Target, nitrate reductase from Alsobacter (possibly just one domain): MLDRFRAPRPDPEDVARVKAWAAGALGLGEDDQITVNEIACTDPACPGLETVILVMRAGEKTRAVKIAGSLVALTRPLVEKAVQEQCS

Starting binder, a 125-residue nanobody: DVQLVESGGGLVNPGGSLRLSCAASGRTISNYFMGWFRQAPGKEREFVVAILPDGFTFDAVSLEGRFTISRDNAKNTVYLQINSLRPEDTAVYYCASVPLSRLNGIIDDDSFQYWGQGTLVTVSS

Computed backbone of the complex, before any changes:
């Protein structure tokens, strides 16, 4: 059976989990926002998916944090390390 | 690769509203990070509002929620709705875009790859 099924959109629970890990690691409050997007890597050295996290602290410019891999492949330590290193 | 053309600027009265359009060509913008900037005479260009491919939007906190971005993928166009116009909103408004894959670090006007020529909004004093 040929599956013409496109790659599914990210599960909202996976998005929420990654948001919670990142927000917790950065100590974000009620006035801060965070988004999580899964995108195709365009770099030839990264032929797959990557996760882009936008961190919007009140009164600060938005930061983009990039993590190699799809949302389902991310772990709590990986997410926490990435946001702490890229948002310091 | 992407050409952006703003329209809808003009002279408006204080307290009024205006909708700007940014028509994109060359590529479909549904997977792009799209934003609006503005530059008042003698001032640095400043961020106004942006929209992500998933539809999430965010704005500059100082603008008090008066600026709303939206996207119509069928028309390959983004819009800027400006409400409760004030004289300090007088500026040239620019549409800008970048593929989400190219974002890195602090996002500012240097983060955006494609820019329109701008459209002038003048709010009478």
């Amino acid at each position: 059976m040929l599956d013409r099924f496109r790659a599914p959109r990210p599960d909202p629970e996976d998005v929420a989990r990654v948001k919670a890990w990142a927000a917790g690691a950065l100590g974000l409050g009620e006035d801060d926002q965070i988004t999580v997007n899964e995108i195709a890597c365009t770099d030839p050295a990264c032929p797959g998916l990557e996760t882009v996290i936008l961190v919007m602290r009140a009164g600060e410019k938005t930061r983009a944090v990039k993590i190699a891999g799809s949302l389902v492949a991310l772990t709590r330590p990986l997410v926490e390390k990435a946001v702490q290193e890229q948002c310091s | 690769d992407v050409q952006l053309v703003e329209s809808g600027g003009g002279l408006v009265n204080p307290g009024g509203s205006l909708r700007l359009s940014c028509a994109a060509s060359g590529r479909t913008i549904s997977n792009y990070f799209m934003g609006w900037f503005r530059q008042a005479p003698g001032k640095e260009r400043e961020f106004v509002v942006a929209i992500l491919p998933d539809g999430f939007t965010f704005d500059a906190v100082s603008l008090e929620g008066r600026f709303t971005i939206s996207r119509d993928n069928a028309k390959n166009t983004v819009y800027l709705q400006i409400n409760s116009l004030r004289p300090e909103d007088t500026a040239v408004y620019y549409c800008a875009s970048v593929p989400l894959s190219r974002l890195n670090g602090i996002i500012d006007d240097d983060s955006f790859q494609y820019w329109g020529q701008g459209t002038l909004v003048t709010v009478s004093s």

The site is mostly β-strand. The nanobody's CDR2 loop lays L52, F56 and F58 over a patch including target T35, L54 and M56. In CDR3, L100 rests on target N37 and I39, while S101, G105 and I107 hydrogen-bond through the backbone with target K66, A64 and T62.

Every structure and outcome here is a computer prediction, not a laboratory measurement. Residues are numbered sequentially along each chain, without an antibody scheme. Each step changes the baseline, the best design so far.

## Step 1: Positions 56 and 107

By the model's reckoning, F56->L + I107->Y makes a weaker binder than the baseline. F56 covers target Q33, T35 and M56, and I107 lies against target T62 and A64. Leucine offers less surface and tyrosine needs more room, but the variant has no reliable pose to show whether either matters.

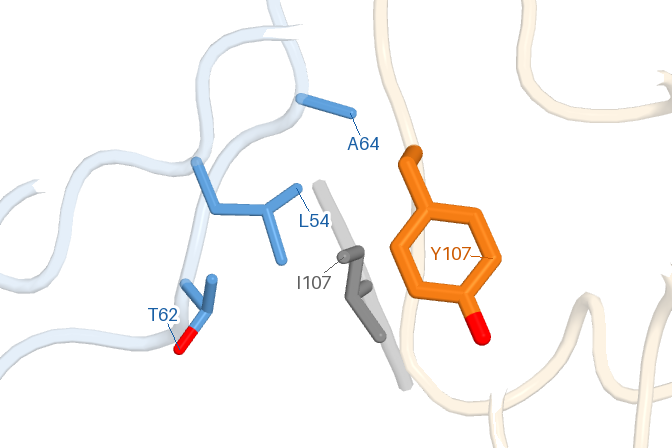
I107->Y overlaid on the baseline pose near target T62 and A64, with the old side chain gray, the new one orange and target residues blue. Here and below, any dashes link polar atoms that lie close in one sampled model; the discussion ignores those that don't recur across predictions.

## Step 2: CDR2 and position 101

The binder with L52->F + F56->Y + F58->P + S101->D is predicted to underperform the baseline, and its placement is uncertain. Proline removes the ring resting on target M56 and T62 and constrains the backbone. That could cost more than aspartate gains by putting a negative charge near target K66.

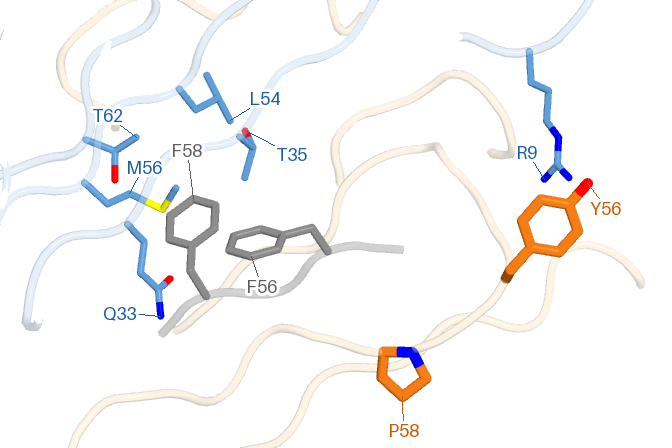
F56->Y and F58->P overlaid on the baseline pose near target T35, M56 and T62.

## Step 3: All three loops

Swapped into the baseline, F33->V + F58->I + L103->G + N104->F impairs predicted binding. Only F58 has substantial contact beforehand, with target M56 and T62. The others only graze the target but may help shape the loops, although no dependable pose confirms this.

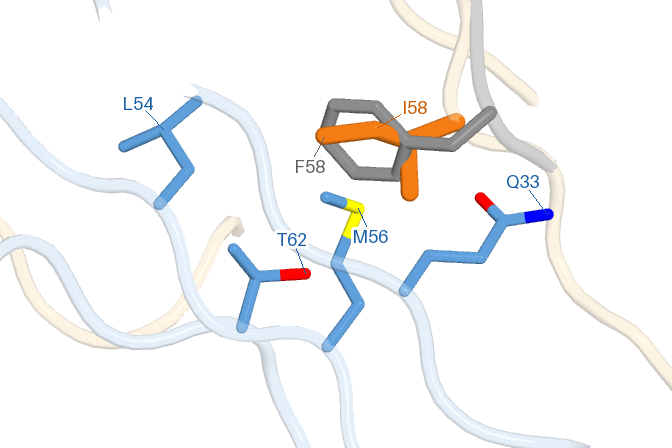
F58->I overlaid on the baseline pose near target L54, M56 and T62.

## Step 4: Positions 54 and 101

The model rates D54->N + S101->H a far stronger binder, and it becomes the baseline. D54 only brushed target V36 and N37, whereas N54 hydrogen-bonds to N37 and packs against I39. Unlike aspartate, asparagine can donate a hydrogen bond and carries no charge beside target E38. H101 keeps the backbone bond to target K66 and extends a ring onto A45 and C46.

The pose also shifts: binder N31 reaches target C41 and T42, while F56 and F58 leave target M56. Either change could drive the gain.

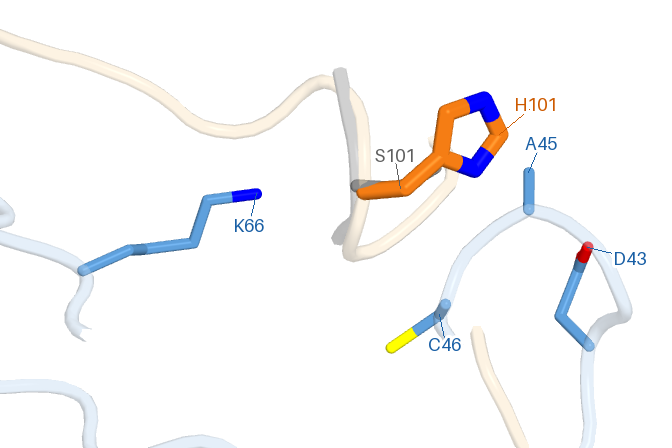
S101->H beside target A45, C46 and K66, with the old binder overlaid on the new pose.

## Step 5: CDR2 and position 105

With L52->F + P53->K + F56->R + G105->T, the binder is expected to fall far short of the baseline and has no trustworthy pose. Binder L52 and P53 cover target I39, and F56 now spans target T35, N37 and L54. Long, charged side chains probably suit this partly oily surface poorly.

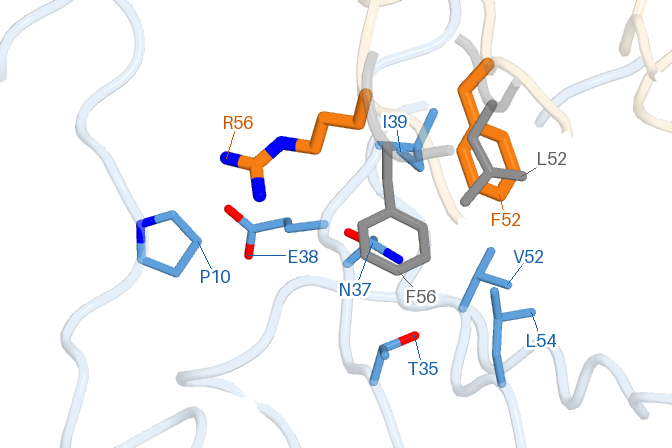
F56->R and L52->F near target T35, N37, I39 and L54.

## Step 6: Position 54 and CDR3

Introducing N54->Q + H101->N + N104->Y + I106->Q sharply impairs modelled binding, leaving the pose unresolved. Glutamine may overshoot N54's bond to target N37. The variant also gives up the histidine ring on target A45 and C46 and the isoleucine against target K61 and R63.

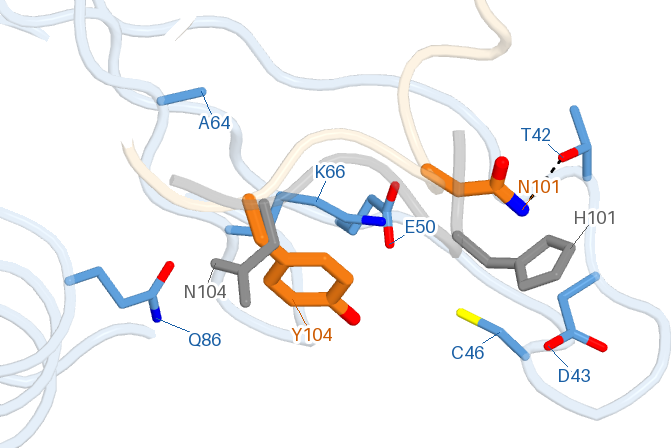
H101->N and N104->Y near target C46, A64, K66 and Q86.

## Step 7: Positions 56 and 58

By the model's reckoning, F56->I + F58->V binds about as well as the baseline, which stays in place. V58 keeps phenylalanine's contacts with target L54 and T62. I56 holds only target N37, letting go of T35 and L54. Binder L52 picks up target V52, and L100 loses target C41. Aromatic rings appear optional here when the replacements are hydrophobic.

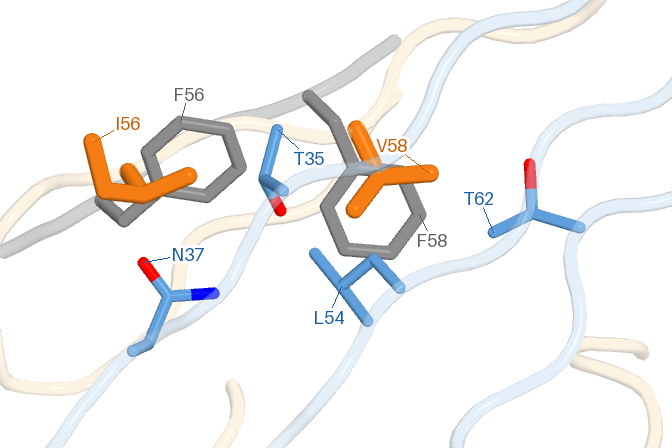
F56->I and F58->V beside target T35, N37, L54 and T62.

## Step 8: CDR2 and CDR3

The binder with N54->S + L100->I + G105->D + D108->Y badly underperforms the baseline in prediction, with no clear pose. Serine may be too short to reach target N37. Isoleucine branches closer to the backbone than leucine and could fit less well against target I39 and C41, while aspartate adds charge beside the backbone pairing with target A64.

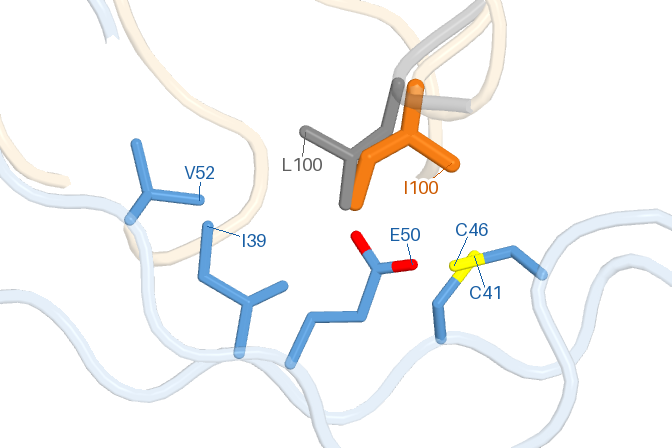
L100->I overlaid on the baseline pose near target I39, C41 and V52.

## Step 9: Positions 54 and 104

Placed in the baseline, N54->Y + N104->Y greatly weakens computed binding, and the model cannot settle on a pose. N104 only skims target A64 and Q86, so the likelier cause is trading N54's compact fit at target N37 and I39 for a bulky ring. Still, step 6 also had Y104, so it remains a suspect.

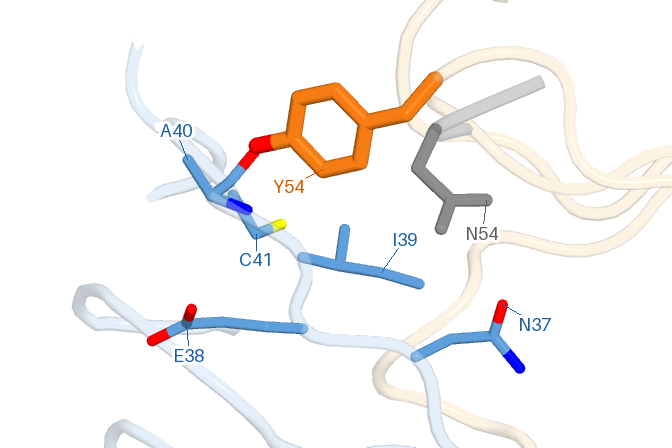
N54->Y overlaid on the baseline pose near target N37, E38 and I39.

## Step 10: Positions 56 and 102

The model makes F56->N + R102->D a much weaker binder than the baseline. N56 gains a hydrogen bond to target N37 but gives up packing on T35 and L54, and binder N31, L100 and H101 lose contacts around target C41 and A45. Position 102 only brushes target K66 either way. The new bond seems poor compensation, though the charge reversal may also hurt.

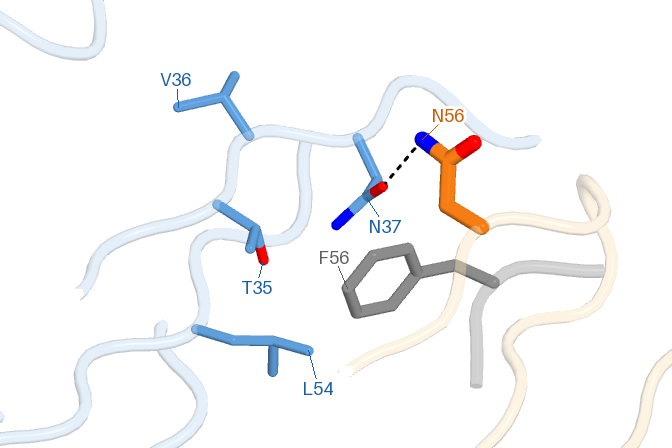
F56->N beside target T35, N37 and L54.

## Step 11: Positions 53 and 107

The binder with P53->A + I107->P is predicted to trail the baseline by a wide margin and cannot be placed reliably. P53 rests on target I39, and I107 pairs backbone to backbone with target T62. Proline has no backbone NH, so it may break that pairing, while alanine could loosen CDR2.

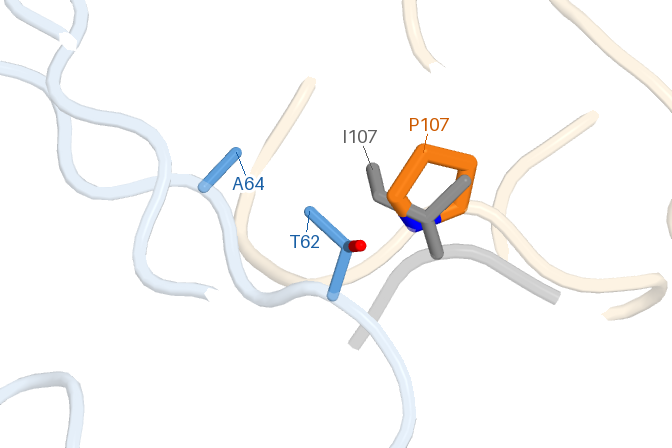
I107->P overlaid on the baseline pose near target T62 and A64.

## Step 12: Positions 100 and 105

Swapped in, L100->W + G105->T boosts predicted binding and is carried forward. W100 keeps leucine's contacts, adds packing on target V52 and K66, and hydrogen-bonds to target E50. Tryptophan suits such a spot, pairing a broad hydrophobic face with a ring NH.

T105 preserves glycine's backbone bond to target A64, and adds packing on R63 and Q86 and a hydrogen bond to Q86. Elsewhere, binder N31 tightens around target T42 and D43, while H101 loses its bond to target K66. Both changes plausibly contribute, and T105 now looks an unlikely culprit in step 5.

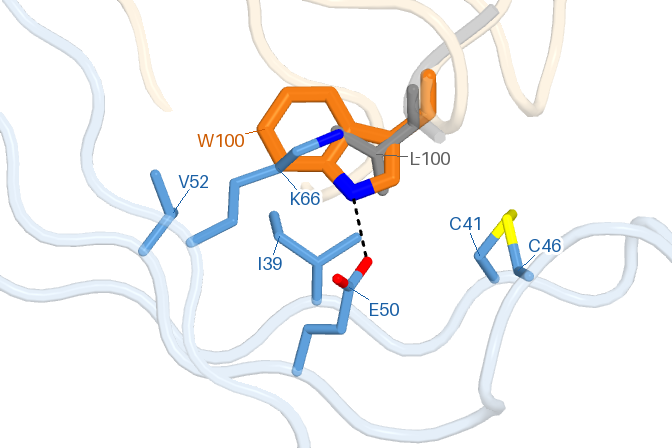
L100->W among target I39, C41, E50, V52 and K66.

## Step 13: Positions 56 and 101

By the model's reckoning, F56->Q + H101->M binds far more weakly than the baseline. M101 covers target A45 and C46, much as histidine can. Q56 touches target N37 but loses T35 and L54, and binder N31 loosens at target T42 and D43. As in step 10, a polar residue at 56 is a plausible cause.

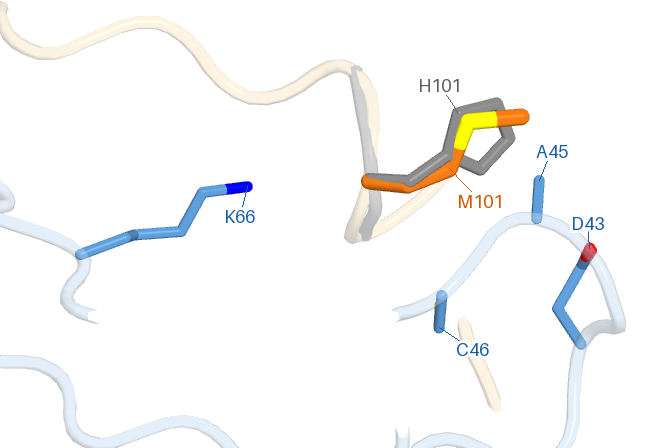
H101->M beside target D43, A45, C46 and K66.

## Step 14: Position 58 and CDR3

With F58->G + R102->F + T105->N + I106->L, the binder is expected to underperform the baseline severely, and its pose is uncertain. Glycine leaves no side chain to cover target L54 and T62. Replacing T105 and I106, both branched next to the backbone, may also unsettle the stretch lying along target K61 to A64.

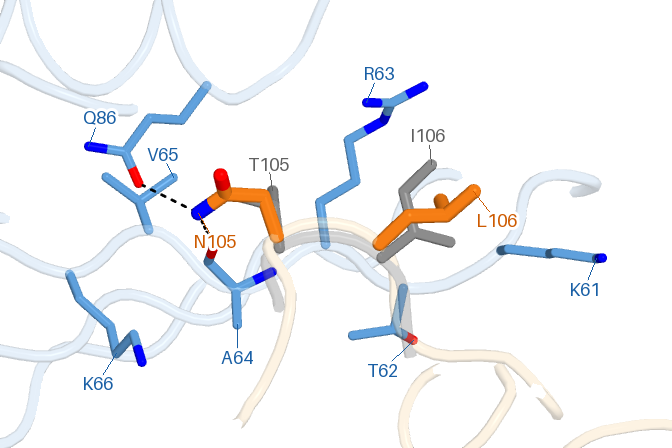
T105->N and I106->L near target K61, R63, A64 and Q86.

## Step 15: Positions 31 and 103

Adding N31->Y + L103->W strongly impairs modelled binding. Y31 still touches target C41 but loses asparagine's hydrogen bonds to T42 and packing on D43. W103 leans on target A64 in place of leucine's backbone bond to K66, and binder T105 loses its R63 contact and Q86 bond. The larger rings appear to displace well-matched polar interactions.

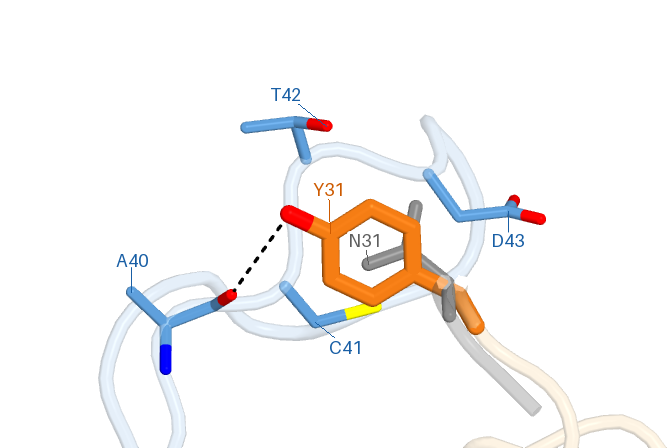
N31->Y beside target C41, T42 and D43.

## Step 16: CDR1 and CDR3

The model rates F33->L + P99->R + N104->S + Q113->D a stronger binder, and it becomes the baseline. The contacts do not explain why. Positions 33 and 113 have no lasting target contact, 104 still just grazes target A64, and R99 only brushes target D43. Charge attraction there or a better loop shape is possible.

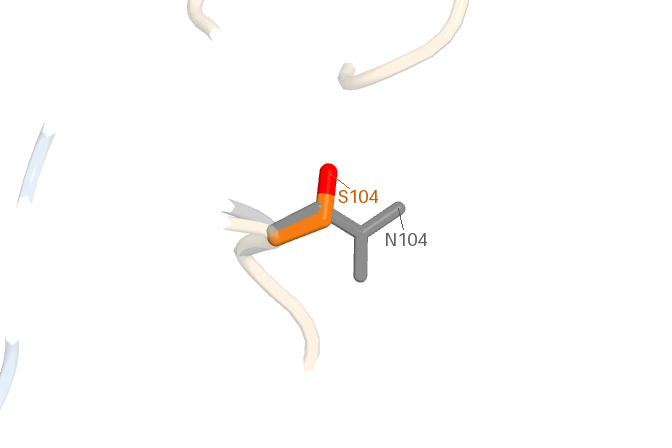
N104->S, with no target residue close enough to be drawn.

## Step 17: Two pairs of neighbors

The binder with L52->E + P53->S + S104->T + T105->V falls far below the baseline in prediction. E52 loses target N37 and puts a charge against hydrophobic I39, which S53 no longer covers. Binder N54 also loses its bond to target N37, and N31 loosens. T104 remains peripheral, while V105 keeps threonine's packing but lacks the hydroxyl to bond with target Q86. Any of these losses could contribute.

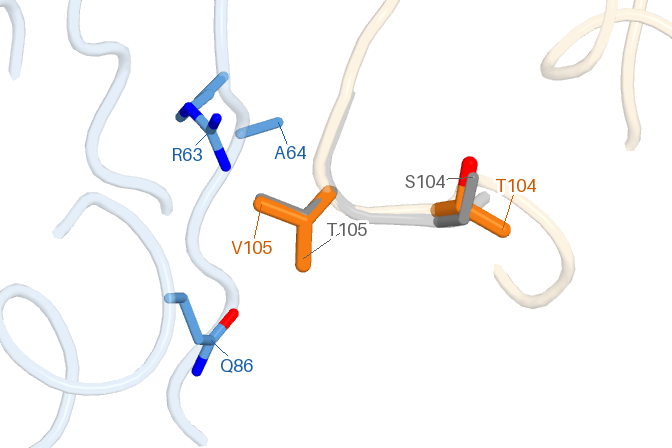
T105->V and S104->T near target R63, A64 and Q86.

## Step 18: CDR2 and position 103

Swapped into the baseline, L52->K + P53->E + F56->Y + L103->F greatly reduces predicted binding and yields no reliable pose. Charges replace the nonpolar residues covering target I39, which probably hurts. Binder L103's backbone bond to target K66 may also be disturbed.

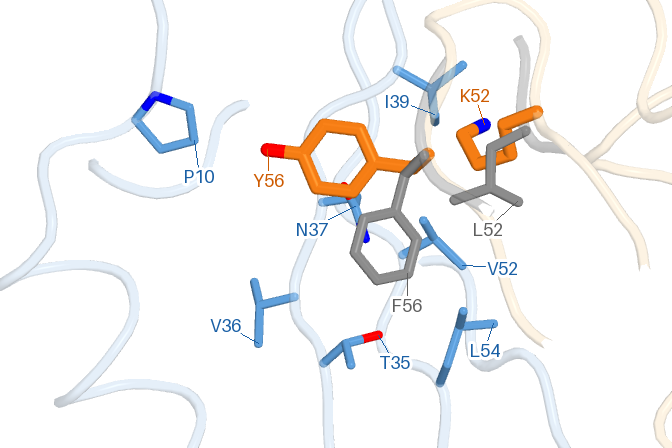
F56->Y and L52->K overlaid on the baseline pose near target T35, N37, I39 and L54.

## Step 19: Positions 52 and 56

By the model's reckoning, L52->S + F56->L is a far weaker binder than the baseline. S52 hardly reaches target I39, and L56 leaves target T35 and L54 for N37, I39 and V52, as though filling the gap. Binder P53 loses target I39, and N31 loosens. Since step 7 tolerated an aliphatic residue at 56, losing L52 is the likelier problem.

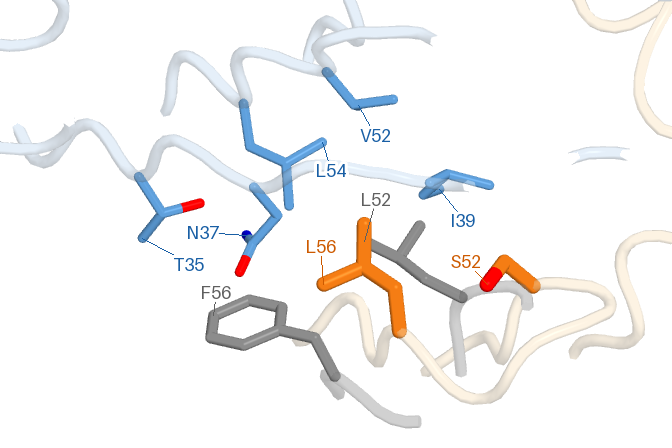
F56->L and L52->S among target T35, N37, I39, V52 and L54.

## What this target wants

The best design carries the changes from steps 4, 12 and 16. It is predicted to bind far better than the start, with a confidently modelled interface.

Final binder: DVQLVESGGGLVNPGGSLRLSCAASGRTISNYLMGWFRQAPGKEREFVVAILPNGFTFDAVSLEGRFTISRDNAKNTVYLQINSLRPEDTAVYYCASVRWHRLSTIIDDDSFDYWGQGTLVTVSS

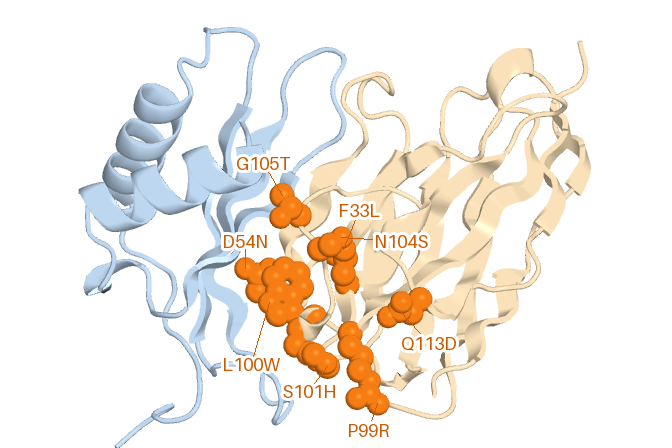
The final complex, with the target pale blue, the binder pale orange and side chains that differ from the start as orange spheres.

Changes always came in groups, so individual preferences are inferences. In CDR2, the predictions favor nonpolar L52 and P53 over target I39, asparagine at 54 bonding to target N37 and the E38 backbone, and hydrophobic residues at 56 and 58 over target L54, though not necessarily aromatic ones. In CDR1, they favor compact, polar N31 at target T42.

In CDR3, they favor W100 packing on target I39, C41 and V52 while bonding to E50, H101 against target A45 and C46, and T105 with its hydroxyl at target Q86. Binder positions 100, 103, 105 and 107 hold target K66, A64 and T62 through backbone bonds. I106 packs on target K61 and R63, and D108 forms a salt bridge with K61.

The predictions argue against charged or small polar residues at binder 52 and 53, amides or arginine at 56, glycine or proline at 58, bulky rings at 31, 54 and 103, and proline at 107.